# Reading an antibody interface with a DUF1127 protein, mutation by mutation

The target was a DUF1127 domain-containing protein from Paracoccaceae, or possibly one domain of it. Its binding site lay in the C-terminal half, on helices and adjoining loops that mixed hydrophobic and charged residues. The binder was an antibody Fv.

Target sequence: MSKQIALTAPMAHEPALLRTLVDRFSARRARNKVYRETLAELRALSDRDLRDLGMSRASIHSVAWEAAAGAR

Starting Fv: VH: QVQLQQSDAELVKPGASVKISCKASGYSVTILLMHWVKQKPEQGLEWIGYIHPNTGSTKYNEKFKGKATLTADKSSSTAYMQLNSLTSEDSAVYFCKMPNSGYWGQGTTLTVSS VL: DIVMTQSQKFMSTSLGNRVSVTCKASQNVGNKVAWFQQKPGQSPKTLIYSASSRFSGVPDRFTGSGSGTDFTLTINNVQSEDLAEYFCQQHNNYPLTFGGGTKLEIK

Here is the predicted structure of the unmutated complex.
């Protein structure tokens, strides 16, 4: 009586390492999208509008980053 | 200059819910995140979460998931935070704030008392 | 979660002196740090954003410095109205986290 050699049929097309890399790419894309969209809206505001919001033209990048960081 | 005006102090019983408002005067807040922060006496500040009023997108501190629900009304430039199943641990001052380089609301004191 | 540590819970100084409030992040947060001032019975007010940029209307005697993990708020020529608690906060990672605060007393 001999043991049957079991066929393992791992049908994994995305090993755990590849899934992790895809997830990182998707998160980066989502963050970049939010950053660009937020920044575009802030750039459309006048300097006076920004000042009324407690911002300067220099601060809009920091604000856009804060929004983007939440997209992870 | 924009001002964040929060709703008045609340005194409520345990187990109740409360909805705190934060209205921006002068400009729409739909393009900026609105953050919510908790401060208990002699304790630090805790971030609760944010809402993006334009999209309705939210993010919560895990400590406040199920406790806090953030909503916004674009047409009135008002953000809301609902706190559920209140206990004495929820007694605090709650602030809305704009992103860094922005303004803070004046705070809303919540007292949960039997 | 990123822990923001203000090792100095209390500081005492005299009018006109220079004081430095420190804040340490448990990991690199770049320049994504803000400083807030909270006077007794008031809401916090933003002093510094992006580690070193002054918020609108903040006197230039307040300066921020640092990057990465070590941050400092320096108050030059301390005035009586500077009696307050000072908090650092990072916004590089969610959840946003605050330092425990440093209370400045004037003697």
């Amino acid at each position: 009586m001999s043991k049957q050699i079991a066929l393992t049929a791992p049908m994994a097309h995305e090993p755990a390492l590849l899934r992790t890399l895809v997830d990182r790419f998707s998160a980066r894309r989502a963050r970049n999208k939010v950053y660009r969209e937020t920044l575009a809206e802030l750039r459309a505001l006048s300097d006076r509008d920004l000042r009324d919001l407690g911002m300067s033209r220099a601060s809009i990048h920091s604000v856009a980053w804060e929004a983007a960081a939440g997209a992870r | 200059q924009v001002q964040l005006q929060q709703s008045d102090a609340e005194l409520v019983k345990p187990g109740a819910s409360v909805k705190i408002s934060c209205k921006a005067s002068g400009y729409s807040v739909t393009i900026l995140l609105m953050h919510w922060v908790k401060q208990k006496p002699e304790q630090g500040l805790e971030w609760i979460g944010y809402i993006h009023p334009n999209t309705g997108s939210t993010k919560y501190n895990e400590k406040f998931k199920g406790k806090a629900t953030l909503t916004a009304d674009k047409s009135s430039s008002t953000a809301y935070m609902q706190l559920n199943s209140l206990t004495s641990e929820d007694s605090a001052v709650y602030f809305c704030k704009m992103p860094n380089s922005g303004y803070w609301g004046q705070g809303t004191t919540l007292t949960v008392s039997s | 979660d990123i822990v923001m540590t203000q090792s100095q819970k209390f500081m005492s100084t005299s009018l006109g002196n220079r004081v430095s409030v420190t804040c340490k992040a448990s990991q690199n947060v770049g320049n994504k740090v803000a400083w807030f001032q909270q006077k007794p019975g008031q809401s916090p007010k933003t002093l510094i954003y992006s580690a070193s940029s002054r918020f609108s209307g903040v006197p230039d005697r307040f300066t921020g410095s640092g990057s990465g993990t070590d941050f400092t708020l320096t108050i030059n020529n301390v005035q009586s109205e500077d009696l307050a608690e000072y908090f650092c906060q990072q916004h590089n990672n969610y959840p946003l986290t605050f330092g425990g605060g440093t209370k400045l007393e004037i003697k």

All structures and binding outcomes described here came from computational prediction, not from measurement. Antibody residues are labelled VH or VL and numbered sequentially along each chain; unlabelled residues belong to the target. Each design was built on and compared with the incumbent, the best design up to that point.

## Design 1

The first design combined VH p.Tyr27Lys, VH p.Ser101Leu and VL p.Lys32Tyr. VH Tyr27 had packed against Leu53, VH Ser101 had grazed Gly54, Met55, Ser59 and Val63, and VL Lys32 had rested on Trp65.

Predicted binding strength seemed level with the incumbent's, so the starting design stayed. VH Lys27 formed a salt bridge with Asp49, VH Leu101 packed on Ser59 and Val63, and VL Tyr32 kept the Trp65 contact. VH Asn100 lost its hydrogen bond to Ser62. Gains and losses may have cancelled.

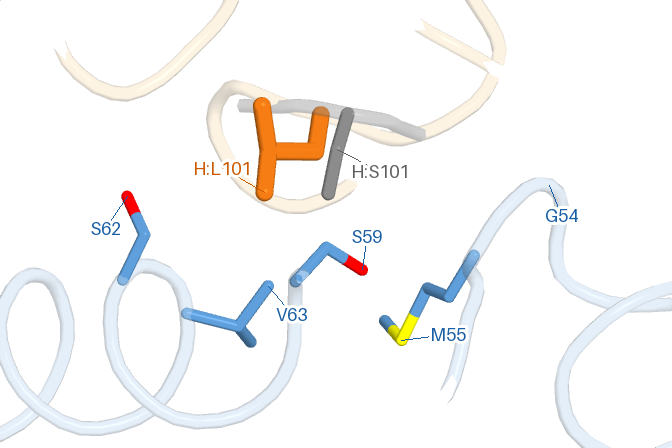
VH p.Ser101Leu near Met55, Ser59 and Val63, with the old side chain gray, the new one orange and target residues blue. Here and below, any dashes link polar atoms that lie close in one sampled model; the text follows the consensus of the predictions, so the two can differ.

## Design 2

VH p.Asn100Thr changed a CDR-H3 residue that hydrogen-bonded to Ser62 and Glu66, with a further backbone bond to Glu66.

The mutation was expected to strengthen the complex, and this design became the incumbent. VH Thr100 kept both bonds to Glu66 but gave up Ser62. The contacts alone did not explain the gain, though a β-branched side chain may have steadied the loop.

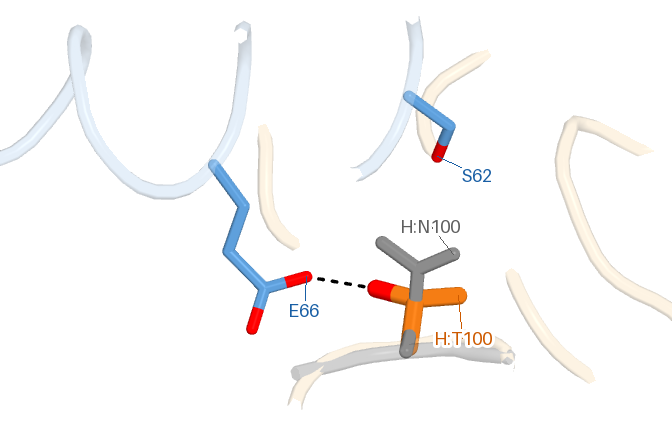
VH p.Asn100Thr beside Ser62 and Glu66.

## Design 3

VH p.Lys59His replaced a CDR-H2 lysine that lay against Gly70.

This binder was predicted to hold the target about as avidly as the incumbent, which remained. VH His59 kept the packing and hydrogen-bonded to the Gly70 backbone, while VH Gln1 gained a backbone bond to Asp52. Such peripheral bonds may have added little because water competes for the same groups.

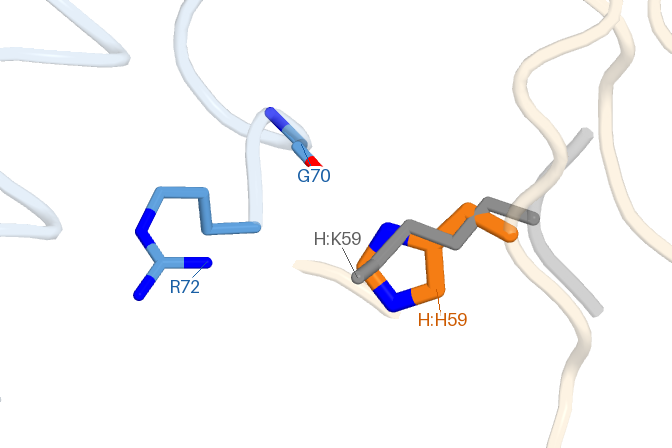
VH p.Lys59His near Gly70 and Arg72.

## Design 4

VH p.Pro99Gly removed the CDR-H3 ring that sat against Val63.

Following this mutation, predicted binding was far weaker, and the incumbent stayed. No reliable bound arrangement emerged. Proline restricts the backbone whereas glycine frees it, so the loop probably lost both its shape and a hydrophobic contact.

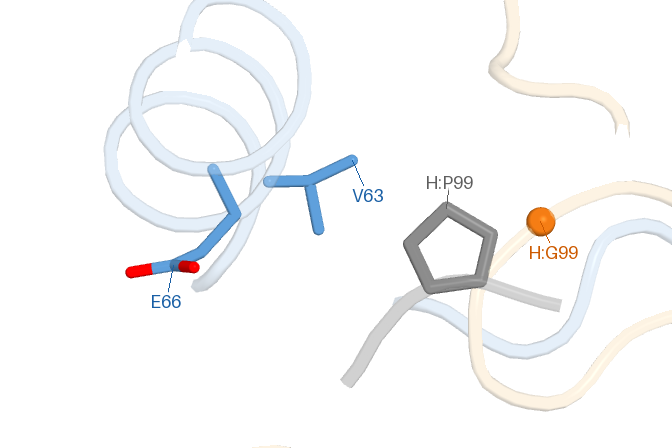
VH p.Pro99Gly with Val63 and Glu66.

## Design 5

VH p.Ile31Arg, VH p.Leu32Phe and VL p.Lys32Trp came together. The original residues had touched, respectively, Glu41, the Leu53 and Met55 pair, and Trp65.

Computed binding strength seemed comparable to the incumbent's, and none was kept. VH Arg31 only brushed Glu41 and Leu45, making no salt bridge. VH Phe32 packed on Leu42 and Leu53, and VL Trp32 spanned His61, Ser62 and Trp65. VL Tyr49 reached Ala58, while VL His91 switched its hydrogen bond from Glu66 to Ser62. The larger side chains apparently redistributed contacts without net benefit.

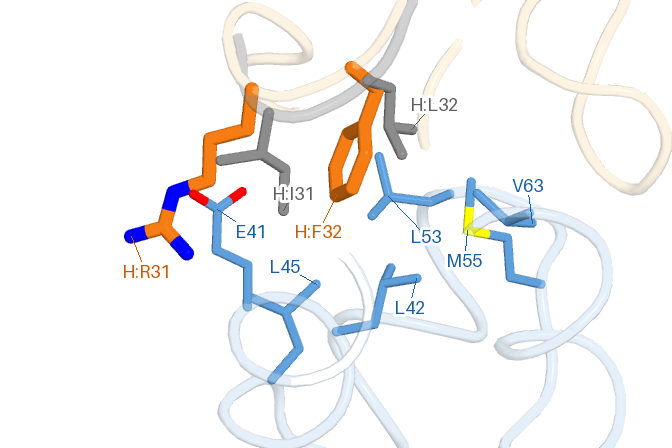
VH p.Leu32Phe and VH p.Ile31Arg among Glu41, Leu42, Leu53 and Met55.

## Design 6

VL p.Asn92Asp placed a negative charge in CDR-L3, where the asparagine had only skimmed Ala69.

It was expected to leave the complex essentially unchanged, and was not retained. VL Asp92 made only glancing contact with Trp65 and Ala69, probably too little for its charge to matter.

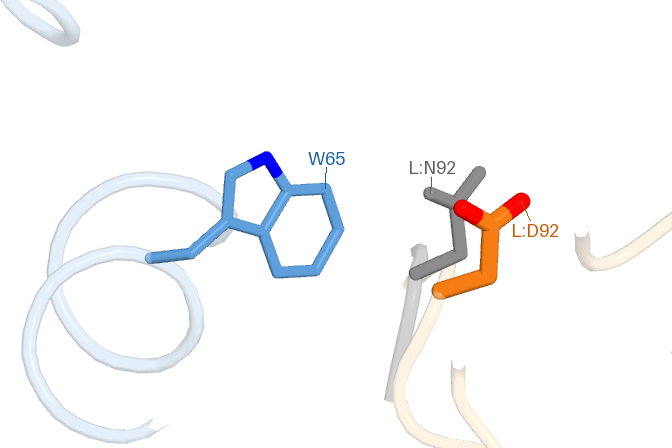
VL p.Asn92Asp near Trp65.

## Design 7

VH p.Ser101Leu was now made alone, on the incumbent carrying VH Thr100. The serine had lightly touched Gly54, Met55, Ser59 and Val63.

This binder was predicted to bind far less avidly, so the incumbent stood. It could not be placed on the target with confidence. Leucine may have crowded this spot, yet design 1 had tolerated it alongside VH Asn100 and two other mutations. Its cost therefore seemed to depend on the surrounding sequence.

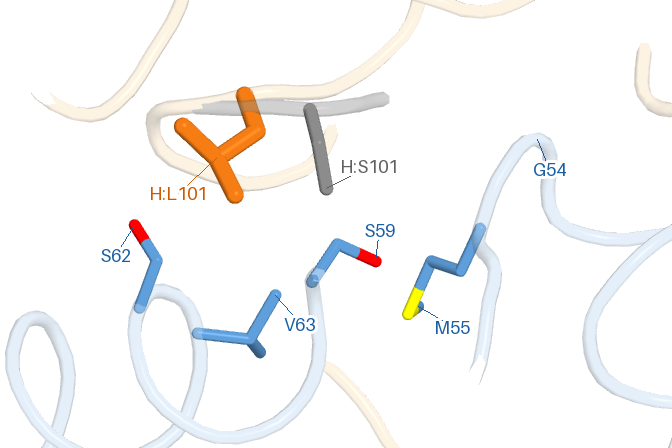
VH p.Ser101Leu laid onto the earlier design's pose, near Gly54, Met55, Ser59 and Val63.

## Design 8

VH p.Pro99Thr returned to the proline that packed on Val63.

With this mutation, modelled binding was much weaker, and it was discarded. The position of the Fv on the target was uncertain. Threonine offered a side chain of roughly proline's size but fared poorly, as glycine had, suggesting that the ring's backbone constraint mattered.

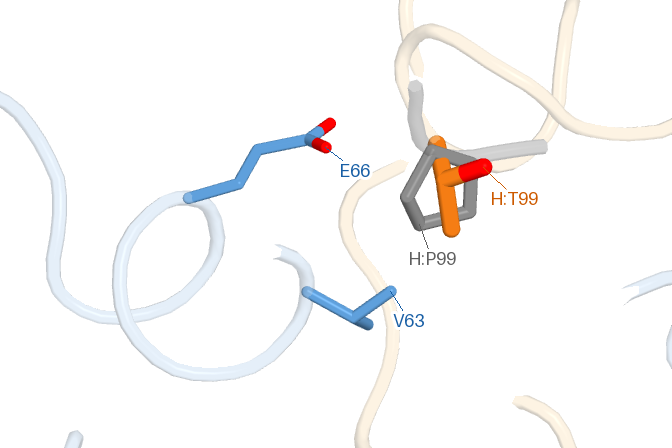
VH p.Pro99Thr with Val63 and Glu66.

## Design 9

VH p.Tyr103Val changed the aromatic residue at the end of CDR-H3, which covered Leu53 and Gly54.

Predicted binding strength seemed lower than for the incumbent, which was retained. VH Val103 scarcely reached Asp52, Leu53 and Gly54, and VL His91 traded its Glu66 hydrogen bond for one to Ser62. Glycine leaves backbone exposed for a flat ring to lie on, and valine was probably too short to substitute.

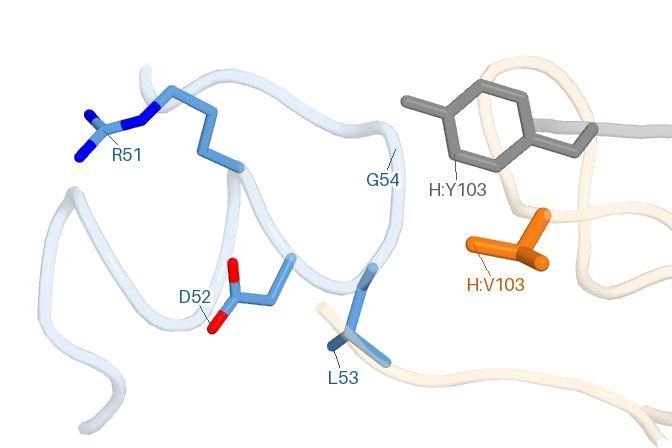
VH p.Tyr103Val near Asp52, Leu53 and Gly54.

## Design 10

This design joined VH p.His35Phe, VH p.Tyr50Thr and the reversion VH p.Thr100Asn. VH His35 and VH Thr100 had hydrogen-bonded to Glu66, while VH Tyr50 had packed on Gly70 and bonded to its backbone.

The set was expected to weaken the complex greatly, and was dropped. No dependable model of the complex resulted. Phenylalanine cannot hydrogen-bond to Glu66 as histidine did, and threonine lacks tyrosine's reach, but the individual effects could not be separated.

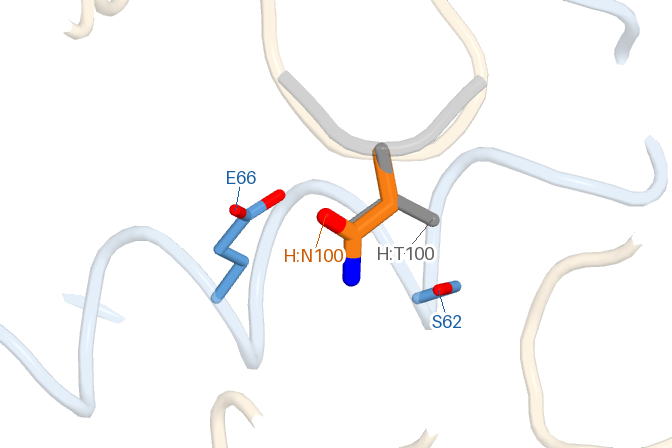
VH p.Thr100Asn beside Ser62 and Glu66.

## Design 11

VH p.Leu32Tyr, VH p.His35Asn and VH p.Ser101Lys were made together. The leucine had packed on Leu53 and Met55, the histidine had bonded to Glu66, and the serine had sat loosely by Gly54, Met55, Ser59 and Val63.

The binder was predicted to bind much less avidly than the incumbent, which stayed. Again no trustworthy placement was found. Losing a Glu66 partner or forcing a charge toward Met55 and Val63 could each have hurt, as could the more polar VH Tyr32; none was isolated.

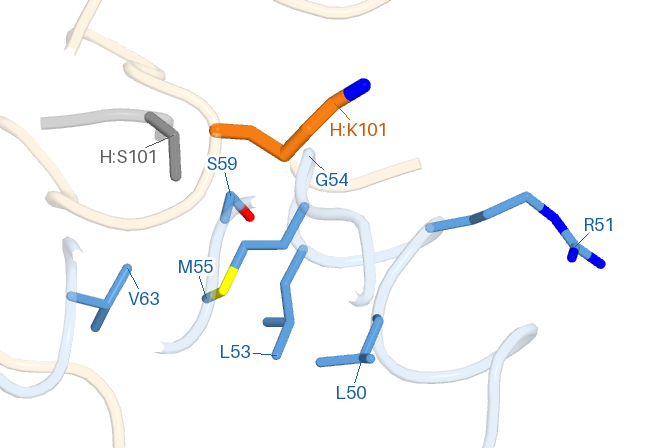
VH p.Ser101Lys laid onto the earlier design's pose, near Leu53, Met55, Ser59 and Val63.

## Design 12

VH p.Lys59His reappeared with VH p.Ser101Pro and VH p.Gly102Ser. The lysine had packed on Gly70, the serine had grazed Gly54, Met55, Ser59 and Val63, and the glycine had just reached Leu53.

Following these mutations, the binder was predicted to bind more strongly, and all three entered the new incumbent. VH His59 stayed on Gly70, and VH Pro101 packed on Ser59. VH Ser102 hydrogen-bonded to the Leu53 backbone and contacted Gly54 and Met55. VL His91 gained packing on Ser62, although VH Thr100 lost one bond to Glu66.

Since the histidine alone had been neutral, a stiffer, better-fitting CDR-H3 was a plausible explanation, but neither loop mutation was tested separately.

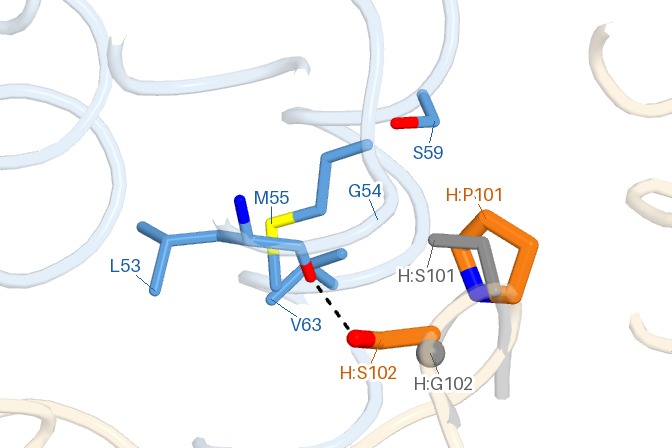
VH p.Ser101Pro and VH p.Gly102Ser near Leu53, Gly54, Met55 and Ser59.

## Design 13

VH p.Leu33Met altered the CDR-H1 residue resting on Ala67.

Computed binding strength seemed lower than the incumbent's, so leucine stayed. VH Met33 still touched Ala67 and VH Pro99 gained contact with Glu66, but VH Ile31 left Glu41. The longer, more flexible methionine may have shifted the fit of the loop.

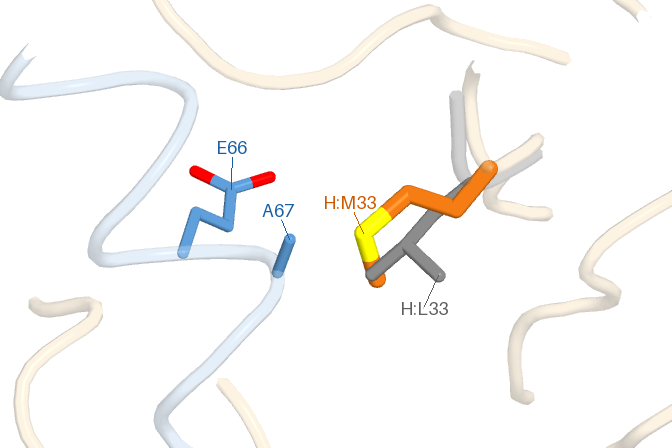
VH p.Leu33Met beside Glu66 and Ala67.

## Design 14

VH p.Leu32Gln put an amide where leucine had packed against Leu53 and Met55.

This was expected to weaken the complex, and was not carried forward. VH Gln32 kept Met55 but lost Leu53. The patch probably preferred a nonpolar partner, consistent with phenylalanine being tolerated within design 5.

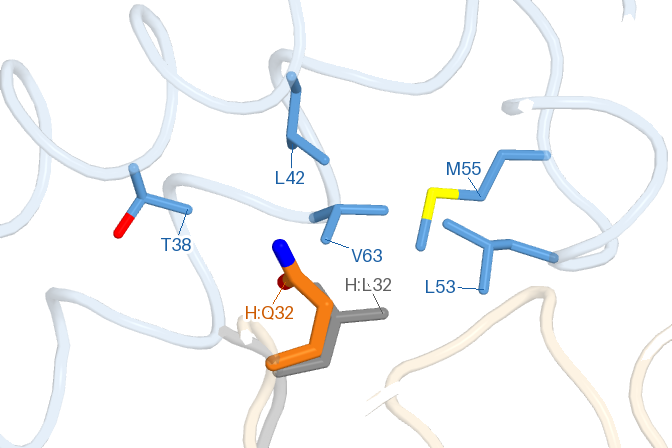
VH p.Leu32Gln near Leu42, Leu53 and Met55.

## Design 15

VL p.Phe55Ala removed a CDR-L2 ring that lay against Gly54.

The binder was predicted to bind more avidly, and it became the incumbent. VL Ala55 made no lasting target contact, but other residues rearranged. VH Pro101 now packed on Met55, VL Tyr49 packed on Ser62, and VL Ser50 hydrogen-bonded to Ser62. VL His91 lost its Ser62 packing and its Glu66 hydrogen bond. Removing the ring may have let the target settle better against both chains.

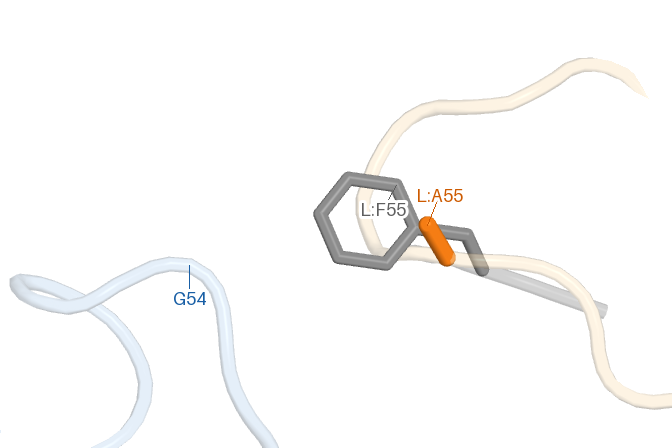
VL p.Phe55Ala near Gly54.

## Design 16

VH p.Tyr50Leu replaced the CDR-H2 tyrosine that packed on Gly70 and hydrogen-bonded to its backbone.

After this mutation, predicted binding was far weaker, and the incumbent remained. VH Leu50 had no stable hold on the target. Further away, VH Ile31 lost Glu41, VH Leu32 moved from Leu53 and Met55 to Leu42, and VH Met98 picked up Leu53. The tyrosine's ring and hydroxyl probably anchored the whole arrangement, which would also fit design 10.

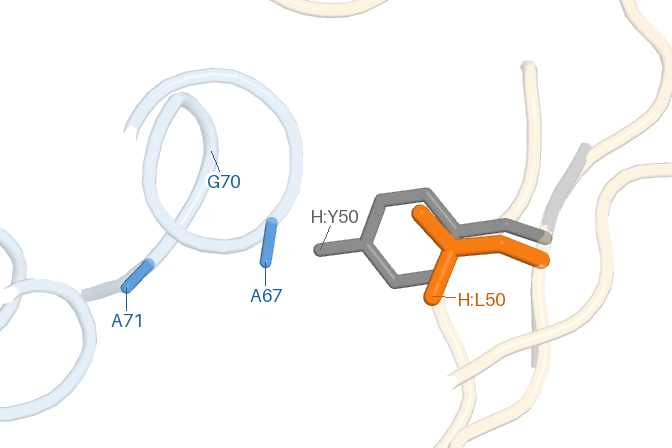
VH p.Tyr50Leu near Ala67, Gly70 and Ala71.

## Design 17

VH p.Tyr103Trp enlarged a residue that packed on Leu53 and Gly54 and, in this incumbent, hydrogen-bonded to the Gly54 backbone.

Modelled binding strength seemed level with the incumbent's, so tyrosine stayed. VH Trp103 preserved the packing and bonded to the Asp52 backbone instead, while VH Val29 gained contact with Leu53. Taken with the valine result, this suggested that either large polar aromatic could serve.

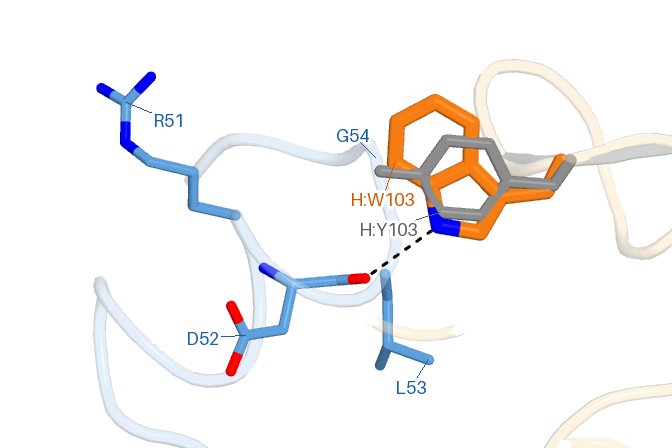
VH p.Tyr103Trp near Asp52, Leu53 and Gly54.

## What the predictions favored

Design 15 was the best overall, with a confidently modelled interface and far stronger predicted binding than the start. It carried VH p.Lys59His, VH p.Asn100Thr, VH p.Ser101Pro, VH p.Gly102Ser and VL p.Phe55Ala.

Final Fv: VH: QVQLQQSDAELVKPGASVKISCKASGYSVTILLMHWVKQKPEQGLEWIGYIHPNTGSTHYNEKFKGKATLTADKSSSTAYMQLNSLTSEDSAVYFCKMPTPSYWGQGTTLTVSS VL: DIVMTQSQKFMSTSLGNRVSVTCKASQNVGNKVAWFQQKPGQSPKTLIYSASSRASGVPDRFTGSGSGTDFTLTINNVQSEDLAEYFCQQHNNYPLTFGGGTKLEIK

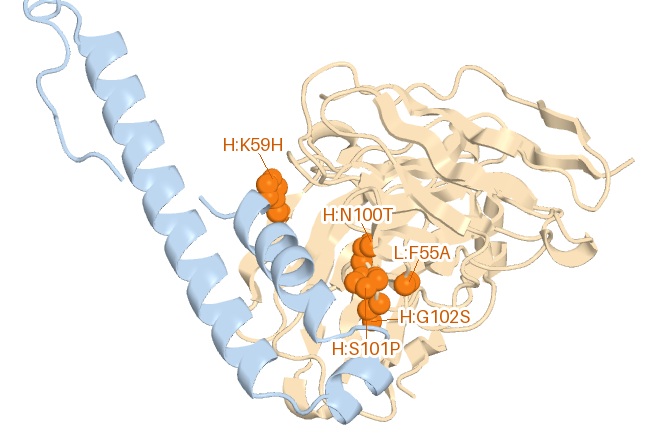
The whole final complex, with the target pale blue, the binder pale orange and side chains that differ from the start as orange spheres.

The predictions favored a compact, constrained CDR-H3 along the target from Leu53 to Glu66. VH Pro99 sat on Val63, VH Thr100 bonded to Glu66, and VH Pro101 and VH Ser102, gained together, met Met55, Ser59 and the Leu53 backbone.

Around that loop, they favored hydrophobic cover for Leu53 and Met55 from VH Leu32, a large aromatic at VH 103 over Leu53 and Gly54, VH Leu33 on Ala67, and VH Tyr50 on Gly70. VH His35 supplied a polar partner for Glu66, although it was only ever changed alongside other residues. At VL 55, alanine was preferred to phenylalanine, even at the cost of a contact.

The changes to avoid were replacing VH Pro99 or VH Tyr50, shrinking VH 103, making VH 32 polar, lengthening VH 33 and, in most contexts tried, placing a long side chain at VH 101. Extra peripheral contacts alone brought no clear predicted gain.